# Reshaping a minibinder against a DUF4145 domain protein

The starting design is a 72-residue minibinder that lays three helices against its target, a DUF4145 domain-containing protein from Planctomycetota.

Target sequence: MAMRQAADRFLEQAQRDPTILLEDLRHGEIVTASRNLEGTYIMRLFAEFETGARQYWDATWGTDIKTYNLFEALAARRSIPDTDLENGHRVRDFRNSLVHEREDQPEPLEVAVARKYLCTFFSYLPVQW

Starting design: MSSAYTFFKLLNVLASDEVSEEEKKEYVEKGKGVLIRFIKKLAEDLKDSKEENGKKMYKLLKRVLKKIEKNQ

A model of the two together, with the target as the first chain:
Amino acid sequence: MAMRQAADRFLEQAQRDPTILLEDLRHGEIVTASRNLEGTYIMRLFAEFETGARQYWDATWGTDIKTYNLFEALAARRSIPDTDLENGHRVRDFRNSLVHEREDQPEPLEVAVARKYLCTFFSYLPVQW
Amino acid sequence: MSSAYTFFKLLNVLASDEVSEEEKKEYVEKGKGVLIRFIKKLAEDLKDSKEENGKKMYKLLKRVLKKIEKNQ
């Protein structure tokens, strides 16, 4: 309730000064304050993650690979700890629940947690490839 | 450095309590192009939103992008 009202007020302020939106994207605060935008933001974060991870995969081994297997293969080849791999899969599973109707819904995933999990996984990939 | 690496590095820096606000601003300036591309993609994700807040955010993102292009 209060988060939706705060998001509306922030959106009105950002219309007057759009540079505040660039700073908000830095912190993710306005997206987090709006319930119906959290899933969209996480899906966009995951899309950016997947694109980057596939570029690395294509530059190295170049085989066609589904996202579940991409996480597994990168973890094996980059020696990513099991906990960080599990966290990556949690974001993948949550994203899948947003695009597919399921009987068992995973626990809601906070934007900050999803960002942390994806950033942590991505940090094991090399800076250049 | 890949654009994705730059993007996630920037997000990680911005979330850190160990980076000063001045340093964070410098990272934002260096990664501004990556952030603008992310905004464009997020706007495209929202253009078909049926929720009022999604429609408002889409219109806001479009206006921000237009203004950034005019500030050349």
């Amino acid at each position: 309730m209060a988060m939706r009202q705060a998001a509306d007020r922030f959106l009105e302020q950002a219309q007057r000064d759009p540079t505040i939106l660039l700073e908000d994207l830095r912190h993710g605060e306005i997206v987090t304050a709006s319930r119906n935008l959290e899933g969209t933001y996480i899906m966009r974060l995951f899309a950016e993650f997947e694109t980057g991870a596939r570029q690395y995969w294509d530059a190295t081994w170049g085989t066609d690979i589904k996202t579940y297997n991409l996480f597994e293969a990168l973890a094996a080849r980059r020696s990513i700890p099991d906990t960080d791999l599990e966290n990556g899969h949690r974001v993948r599973d949550f994203r899948n629940s947003l695009v597919h109707e399921r009987e068992d819904q995973p626990e809601p995933l906070e934007v900050a947690v999803a960002r942390k999990y994806l950033c942590t996984f991505f940090s094991y990939l090399p800076v250049q490839w | 450095m890949s654009s994705a690496y730059t993007f996630f590095k920037l997000l990680n820096v911005l979330a850190s309590d160990e980076v000063s606000e001045e340093e964070k601003k410098e990272y934002v300036e260096k990664g501004k192009g990556v952030l603008i591309r992310f905004i464009k993609k997020l706007a495209e994700d929202l253009k078909d939103s049926k929720e009022e807040n999604g429609k408002k955010m889409y219109k806001l993102l479009k206006r921000v992008l237009k203004k950034i292009e005019k500030n050349q």

Binder helix 1 settles around target C119 and F122, helix 2 crosses target Y41, R44 and E48, and helix 3 rests mainly on the target's N-terminal region. All structures and binding outcomes here are computational estimates, and none has been measured. Each design is made from the best one so far, called the parent, and every replacement is in the binder.

## I39→V + K41→E

Under I39→V + K41→E, the interface is predicted to become far weaker. In the parent, binder I39 touches target L25, while binder K41 forms a salt bridge with target E48 close to the positive target R44. Glutamate could relieve repulsion from the arginine but would oppose its former partner, and valine shortens a nonpolar contact. The variant has no reliable placement to test either idea, and the starting design remains the parent.

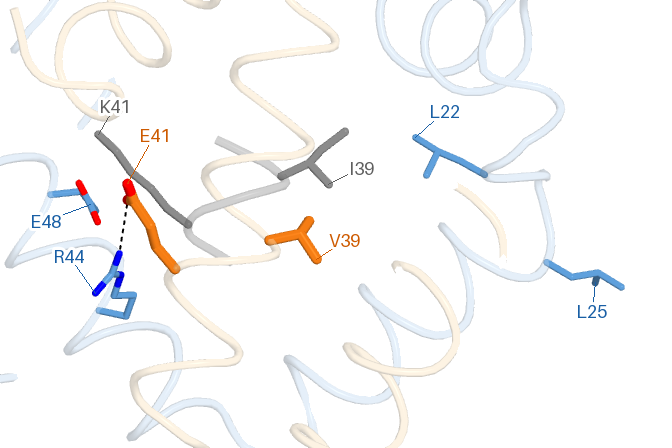
K41→E and I39→V near target L22, L25, R44 and E48, with old side chains gray, new ones orange and target residues blue. Here and below, any dashes link polar atoms that lie close in one sampled model; a bond that most other predictions lack is treated as absent in the text.

## L14→K + A15→F + F38→L + K56→A

Once L14→K + A15→F + F38→L + K56→A is introduced, the design is expected to bind far more weakly. Binder F38 lies against target Y41, R44, L45 and E48, a broad surface that leucine may cover poorly. Lysine at binder position 14 could also repel target R26. No convincing complex emerges to separate these effects, and the set is dropped.

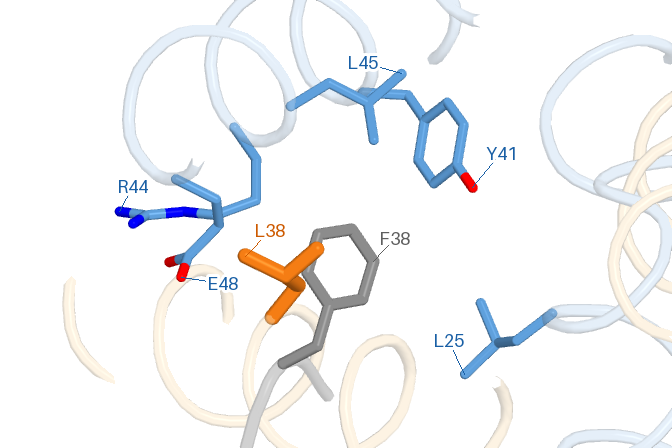
F38→L, laid onto the parent's pose, among target Y41, R44, L45 and E48.

## N12→D + K67→I

The N12→D + K67→I variant's predicted affinity is higher than the parent's. Binder D12 keeps the asparagine's contact with target C119 and adds salt bridges to target R115 and K116. Binder position 67 moves from target P18 to Q15, and binder R63 gains a contact with target L11. Adding a complementary charge with little change in size is the likeliest explanation, although the replacements are not tested separately. Both are carried forward.

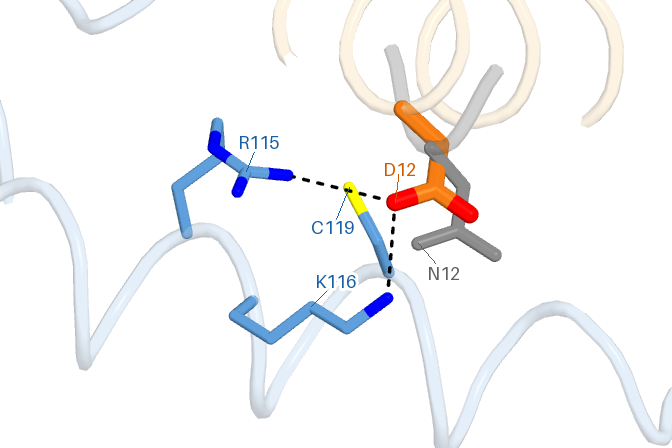
N12→D beside target R115, K116 and C119.

## L11→V + A15→I + E51→K + L60→F

Following L11→V + A15→I + E51→K + L60→F, the binder is predicted to bind much less tightly. In the parent, binder L11 leans on target R115, binder E51 hydrogen-bonds to target N36, and binder L60 meets target L11. Valine has less reach, lysine cannot accept a hydrogen bond, and phenylalanine needs more room. Any of these might explain why the variant finds no clear position, and none is kept.

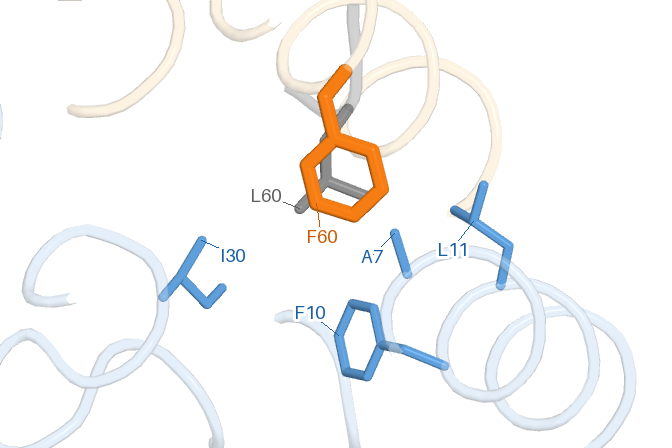
L60→F, superimposed on the parent's pose, near target A7, F10, L11 and I30.

## S2→L + E51→Y

Judged against the parent, the S2→L + E51→Y variant's modelled hold is far looser. Both sites lie in binder loops, with S2 against target W129 and E51 bonded to target N36. The bulkier side chains may fit these spots poorly, but the new contacts are too uncertain to say. The parent stands.

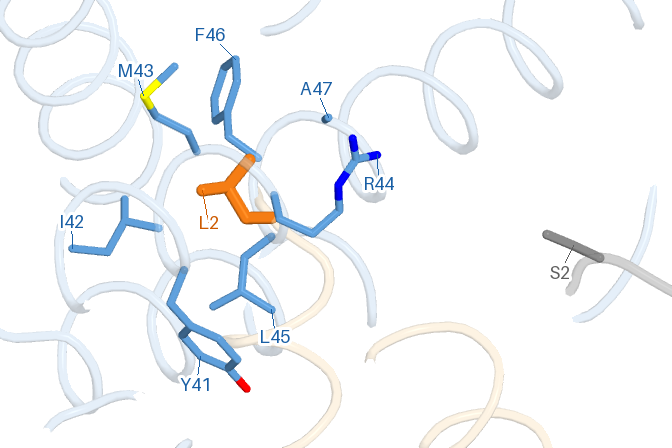
S2→L, laid onto the parent's pose, with target residues Y41 through A47.

## Y5→Q + F8→L + K32→Y + V64→Q

Under Y5→Q + F8→L + K32→Y + V64→Q, the computed interface weakens sharply, with no dependable binding arrangement. Helix 1 gives up two rings: binder Y5 on target F122 and V127, and binder F8 among target E48, F49, C119 and F122. Leucine may underfill the latter site. Binder V64, which touches target L21, also turns polar, so the cause may be shared. The design is set aside.

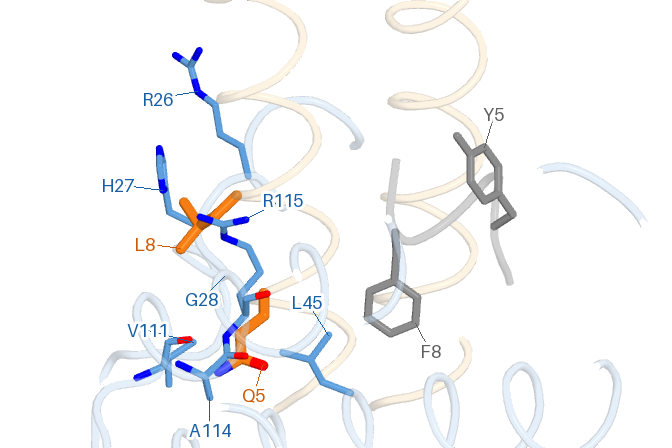
F8→L and Y5→Q, overlaid on the parent's pose, with target R26, L45, V111 and R115.

## D12→Y + L35→K

Once D12→Y + L35→K is introduced, the protein becomes a much weaker binder in the prediction. Tyrosine removes the charge that pairs binder D12 with target R115 and K116, while lysine puts a charge where binder L35 meets target L22. Both are plausible mismatches, though the variant cannot be placed with confidence. The parent is retained.

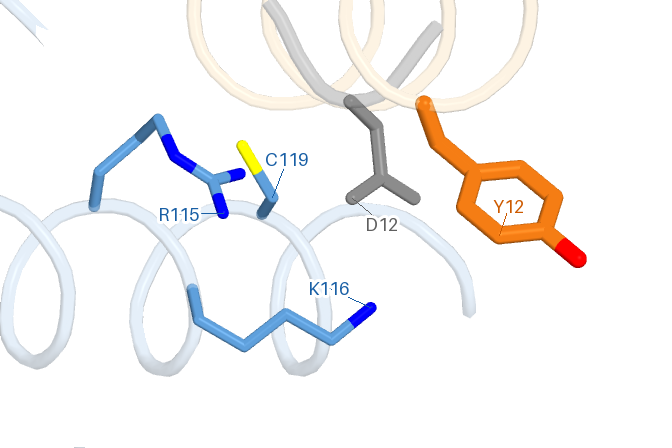
D12→Y, laid onto the parent's pose, beside target R115, K116 and C119.

## I39→N + L42→Y

The I39→N + L42→Y variant's computed affinity seems about the same as the parent's. Binder N39 still touches target L25. Binder Y42 keeps the leucine's contact with target Y41, trades target R44 for T40, and hydrogen-bonds to the backbone of target L37. Elsewhere, binder L60 gains target A7, but binder K41 and R63 lose some packing and binder K56 approaches the like-charged target R4. Gains and losses may cancel, and neither replacement is adopted.

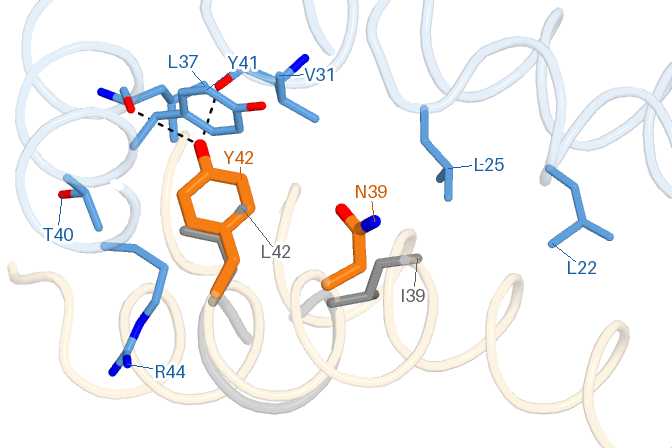
L42→Y and I39→N with target L25, L37, T40, Y41 and R44.

## L11→R + N53→F

Following L11→R + N53→F, the binder is expected to bind far less tightly. Binder L11 rests against target R115, so arginine here could bring two positive charges together. Binder N53 only grazes target S34 and L37, and a large ring might crowd them. With no trustworthy complex, both remain conjectures, and the parent is unchanged.

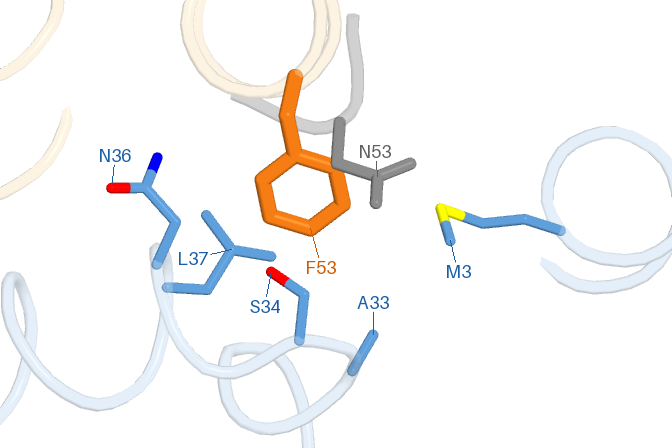
N53→F, superimposed on the parent's pose, near target S34, N36 and L37.

## F8→V + K25→H + E51→L + N53→S

Judged against the parent, the F8→V + K25→H + E51→L + N53→S variant's predicted hold is much looser, and its position is unresolved. Valine probably cannot fill the space binder F8 occupies by target F49 and F122, and leucine cannot reproduce the side-chain hydrogen bond from binder E51 to target N36. Either loss could matter, and the set is discarded.

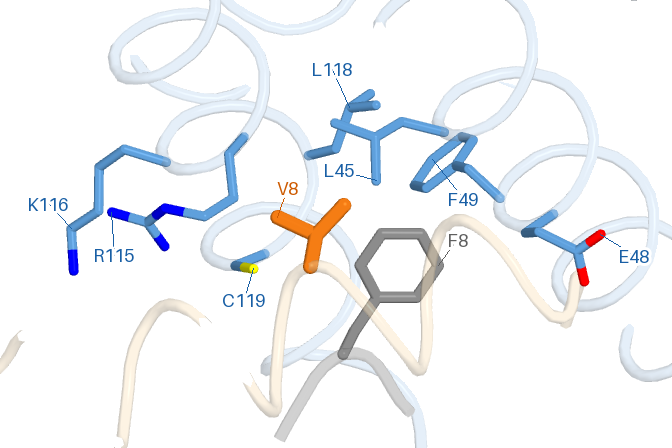
F8→V, laid onto the parent's pose, with target L45, E48, F49 and C119.

## S2→P + Y5→K

Under S2→P + Y5→K, the interface is predicted to become stronger. Binder P2 touches target W129, as serine does. Binder K5 preserves the tyrosine's packing against target F122 and V127 and adds hydrogen bonds to the backbone of target F122, S123 and L125.

These residues lie where a target helix ends. Carbonyl oxygens at a helix's C-terminal end lack their usual partners, so lysine can plausibly cap them with its amino group while its carbon chain maintains the packing. Proline may contribute too, and both replacements enter the parent.

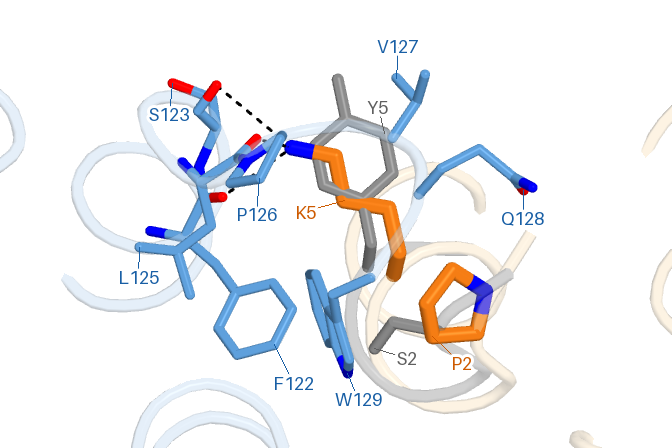
Y5→K and S2→P with target F122, S123, L125, V127 and W129.

## A4→G + F7→A + F8→L + E29→L

Once A4→G + F7→A + F8→L + E29→L is introduced, modelled binding becomes far weaker and no clear docking survives. In the parent, binder A4 and F8 both touch target F122, and binder F7 covers target L45 and E48. Shrinking all three probably strips much of the packing from helix 1, and glycine may loosen the helix itself. The parent is kept.

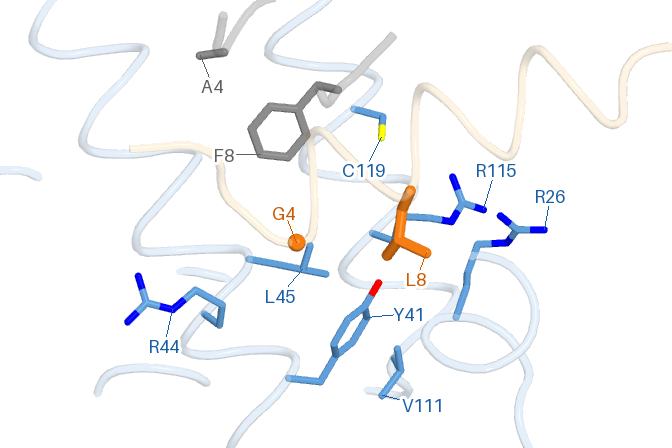
F8→L and A4→G, overlaid on the parent's pose, with target Y41, L45, R115 and C119.

## V28→I + N53→A

The V28→I + N53→A variant's predicted affinity is far lower than the parent's. Binder V28 touches target T19, and binder N53 now rests on target L37. The variant has no reliable placement, and these modest contacts do not explain so large a loss. The pair is not adopted.

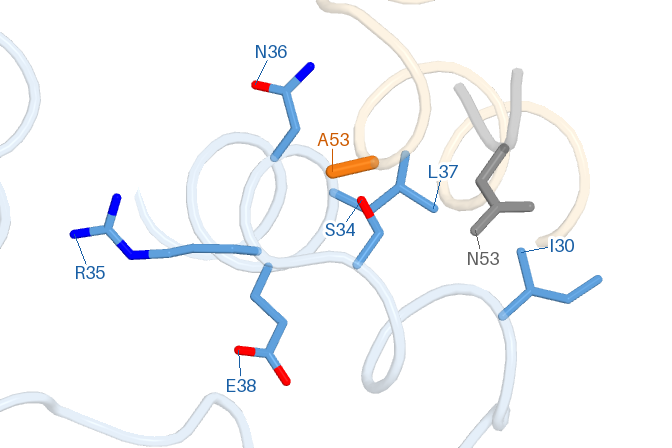
N53→A, laid onto the parent's pose, near target S34, N36 and L37.

## K5→F + K24→T + S49→L + L60→W

Following K5→F + K24→T + S49→L + L60→W, the binder is computed to bind much less tightly. Phenylalanine cannot supply the hydrogen bonds that binder K5 donates to the target backbone, and tryptophan may be too large where binder L60 meets target F10 and L11. The complex is too uncertain to apportion the loss, and the parent stays.

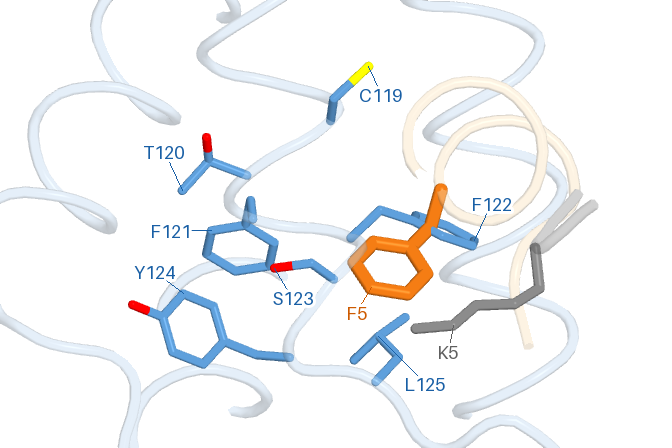
K5→F, superimposed on the parent's pose, with target residues C119 through L125.

## K9→R + K25→L + N53→A + M57→E

Judged against the parent, the K9→R + K25→L + N53→A + M57→E variant's predicted hold is firmer. Binder M57 lies against target I30 and L37; the glutamate keeps L37 and both packs against and hydrogen-bonds to target Y41. Binder A53 only brushes the target, and binder R9 and L25 make no lasting contact. The binder also shifts, losing contacts with target R26 and the salt bridge to target K116.

The new hydrogen bond may drive the gain, but the shift prevents a clean assignment. N53→A, part of an earlier large loss, is evidently tolerated in this combination. All four replacements are carried forward.

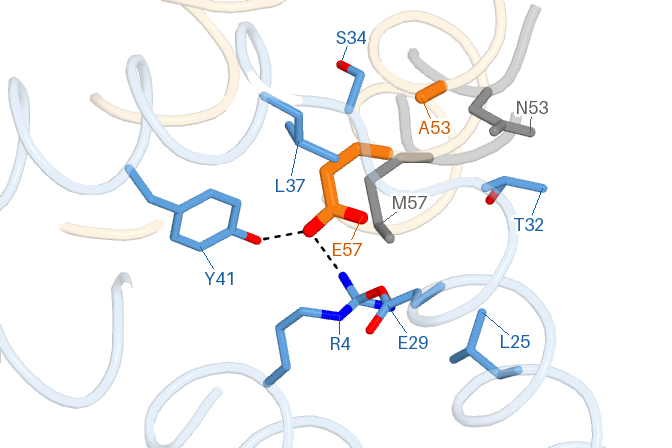
M57→E and N53→A with target S34, L37 and Y41.

## L14→I + V28→A + E29→D + D45→E

Under L14→I + V28→A + E29→D + D45→E, the interface is expected to become far weaker. Of these binder residues, only D45 has a steady partner, forming a salt bridge with target R44. The longer glutamate might spoil that geometry, or the other replacements might disturb the binder's helices. No credible complex settles the matter, and the parent is retained.

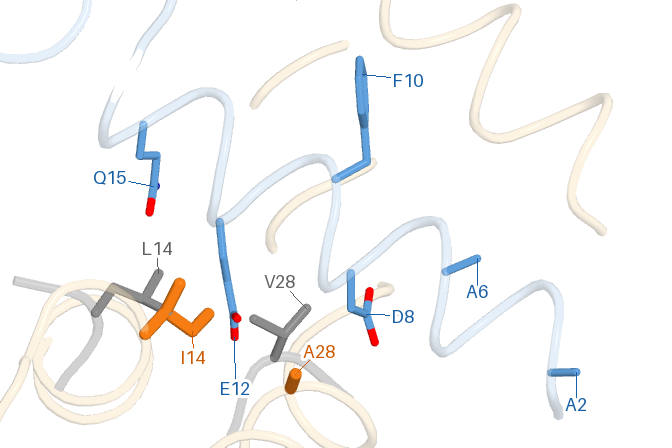
L14→I and V28→A with target A2, A6, D8, F10, E12 and Q15.

## The resulting design and what the target favors

The best design carries S2→P + Y5→K + K9→R + N12→D + K25→L + N53→A + M57→E + K67→I. Its interface is confidently modelled, and it is predicted to bind far better than the start.

Final sequence: MPSAKTFFRLLDVLASDEVSEEEKLEYVEKGKGVLIRFIKKLAEDLKDSKEEAGKKEYKLLKRVLKIIEKNQ

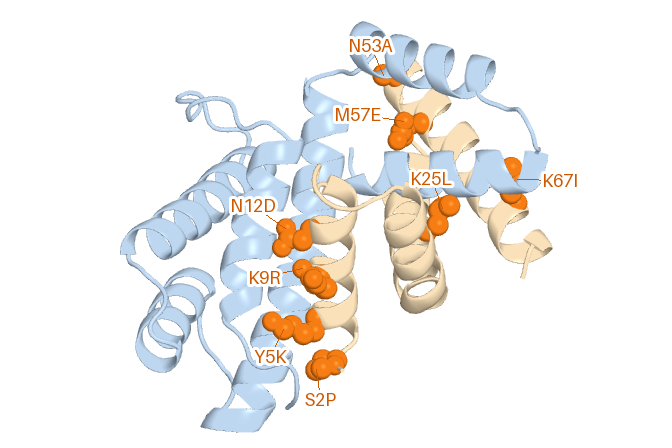
The final complex, with the target pale blue, the binder pale orange and side chains that differ from the start as orange spheres.

The predictions favor a first helix that combines aromatic packing with well-placed charges. Binder F7 and F8 cover the patch formed by target L45, E48, F49, C119 and F122, flanked by nonpolar binder A4 and L11. Lysine at binder position 5 suits the backbone of target F122, S123 and L125, and aspartate at position 12 suits target R115.

On helix 2, they favor a large nonpolar residue at binder position 38, with binder K41 and D45 paired to target E48 and R44. Binder position 42 appears to accept leucine or tyrosine. Beyond that helix, binder E51 and E57 provide hydrogen bonds to target N36 and Y41.

Because replacements always come in groups, the cautions are inferences: avoid shrinking the binder's interface phenylalanines, removing its paired charges or hydrogen-bonding groups, and placing a positive charge beside target R115.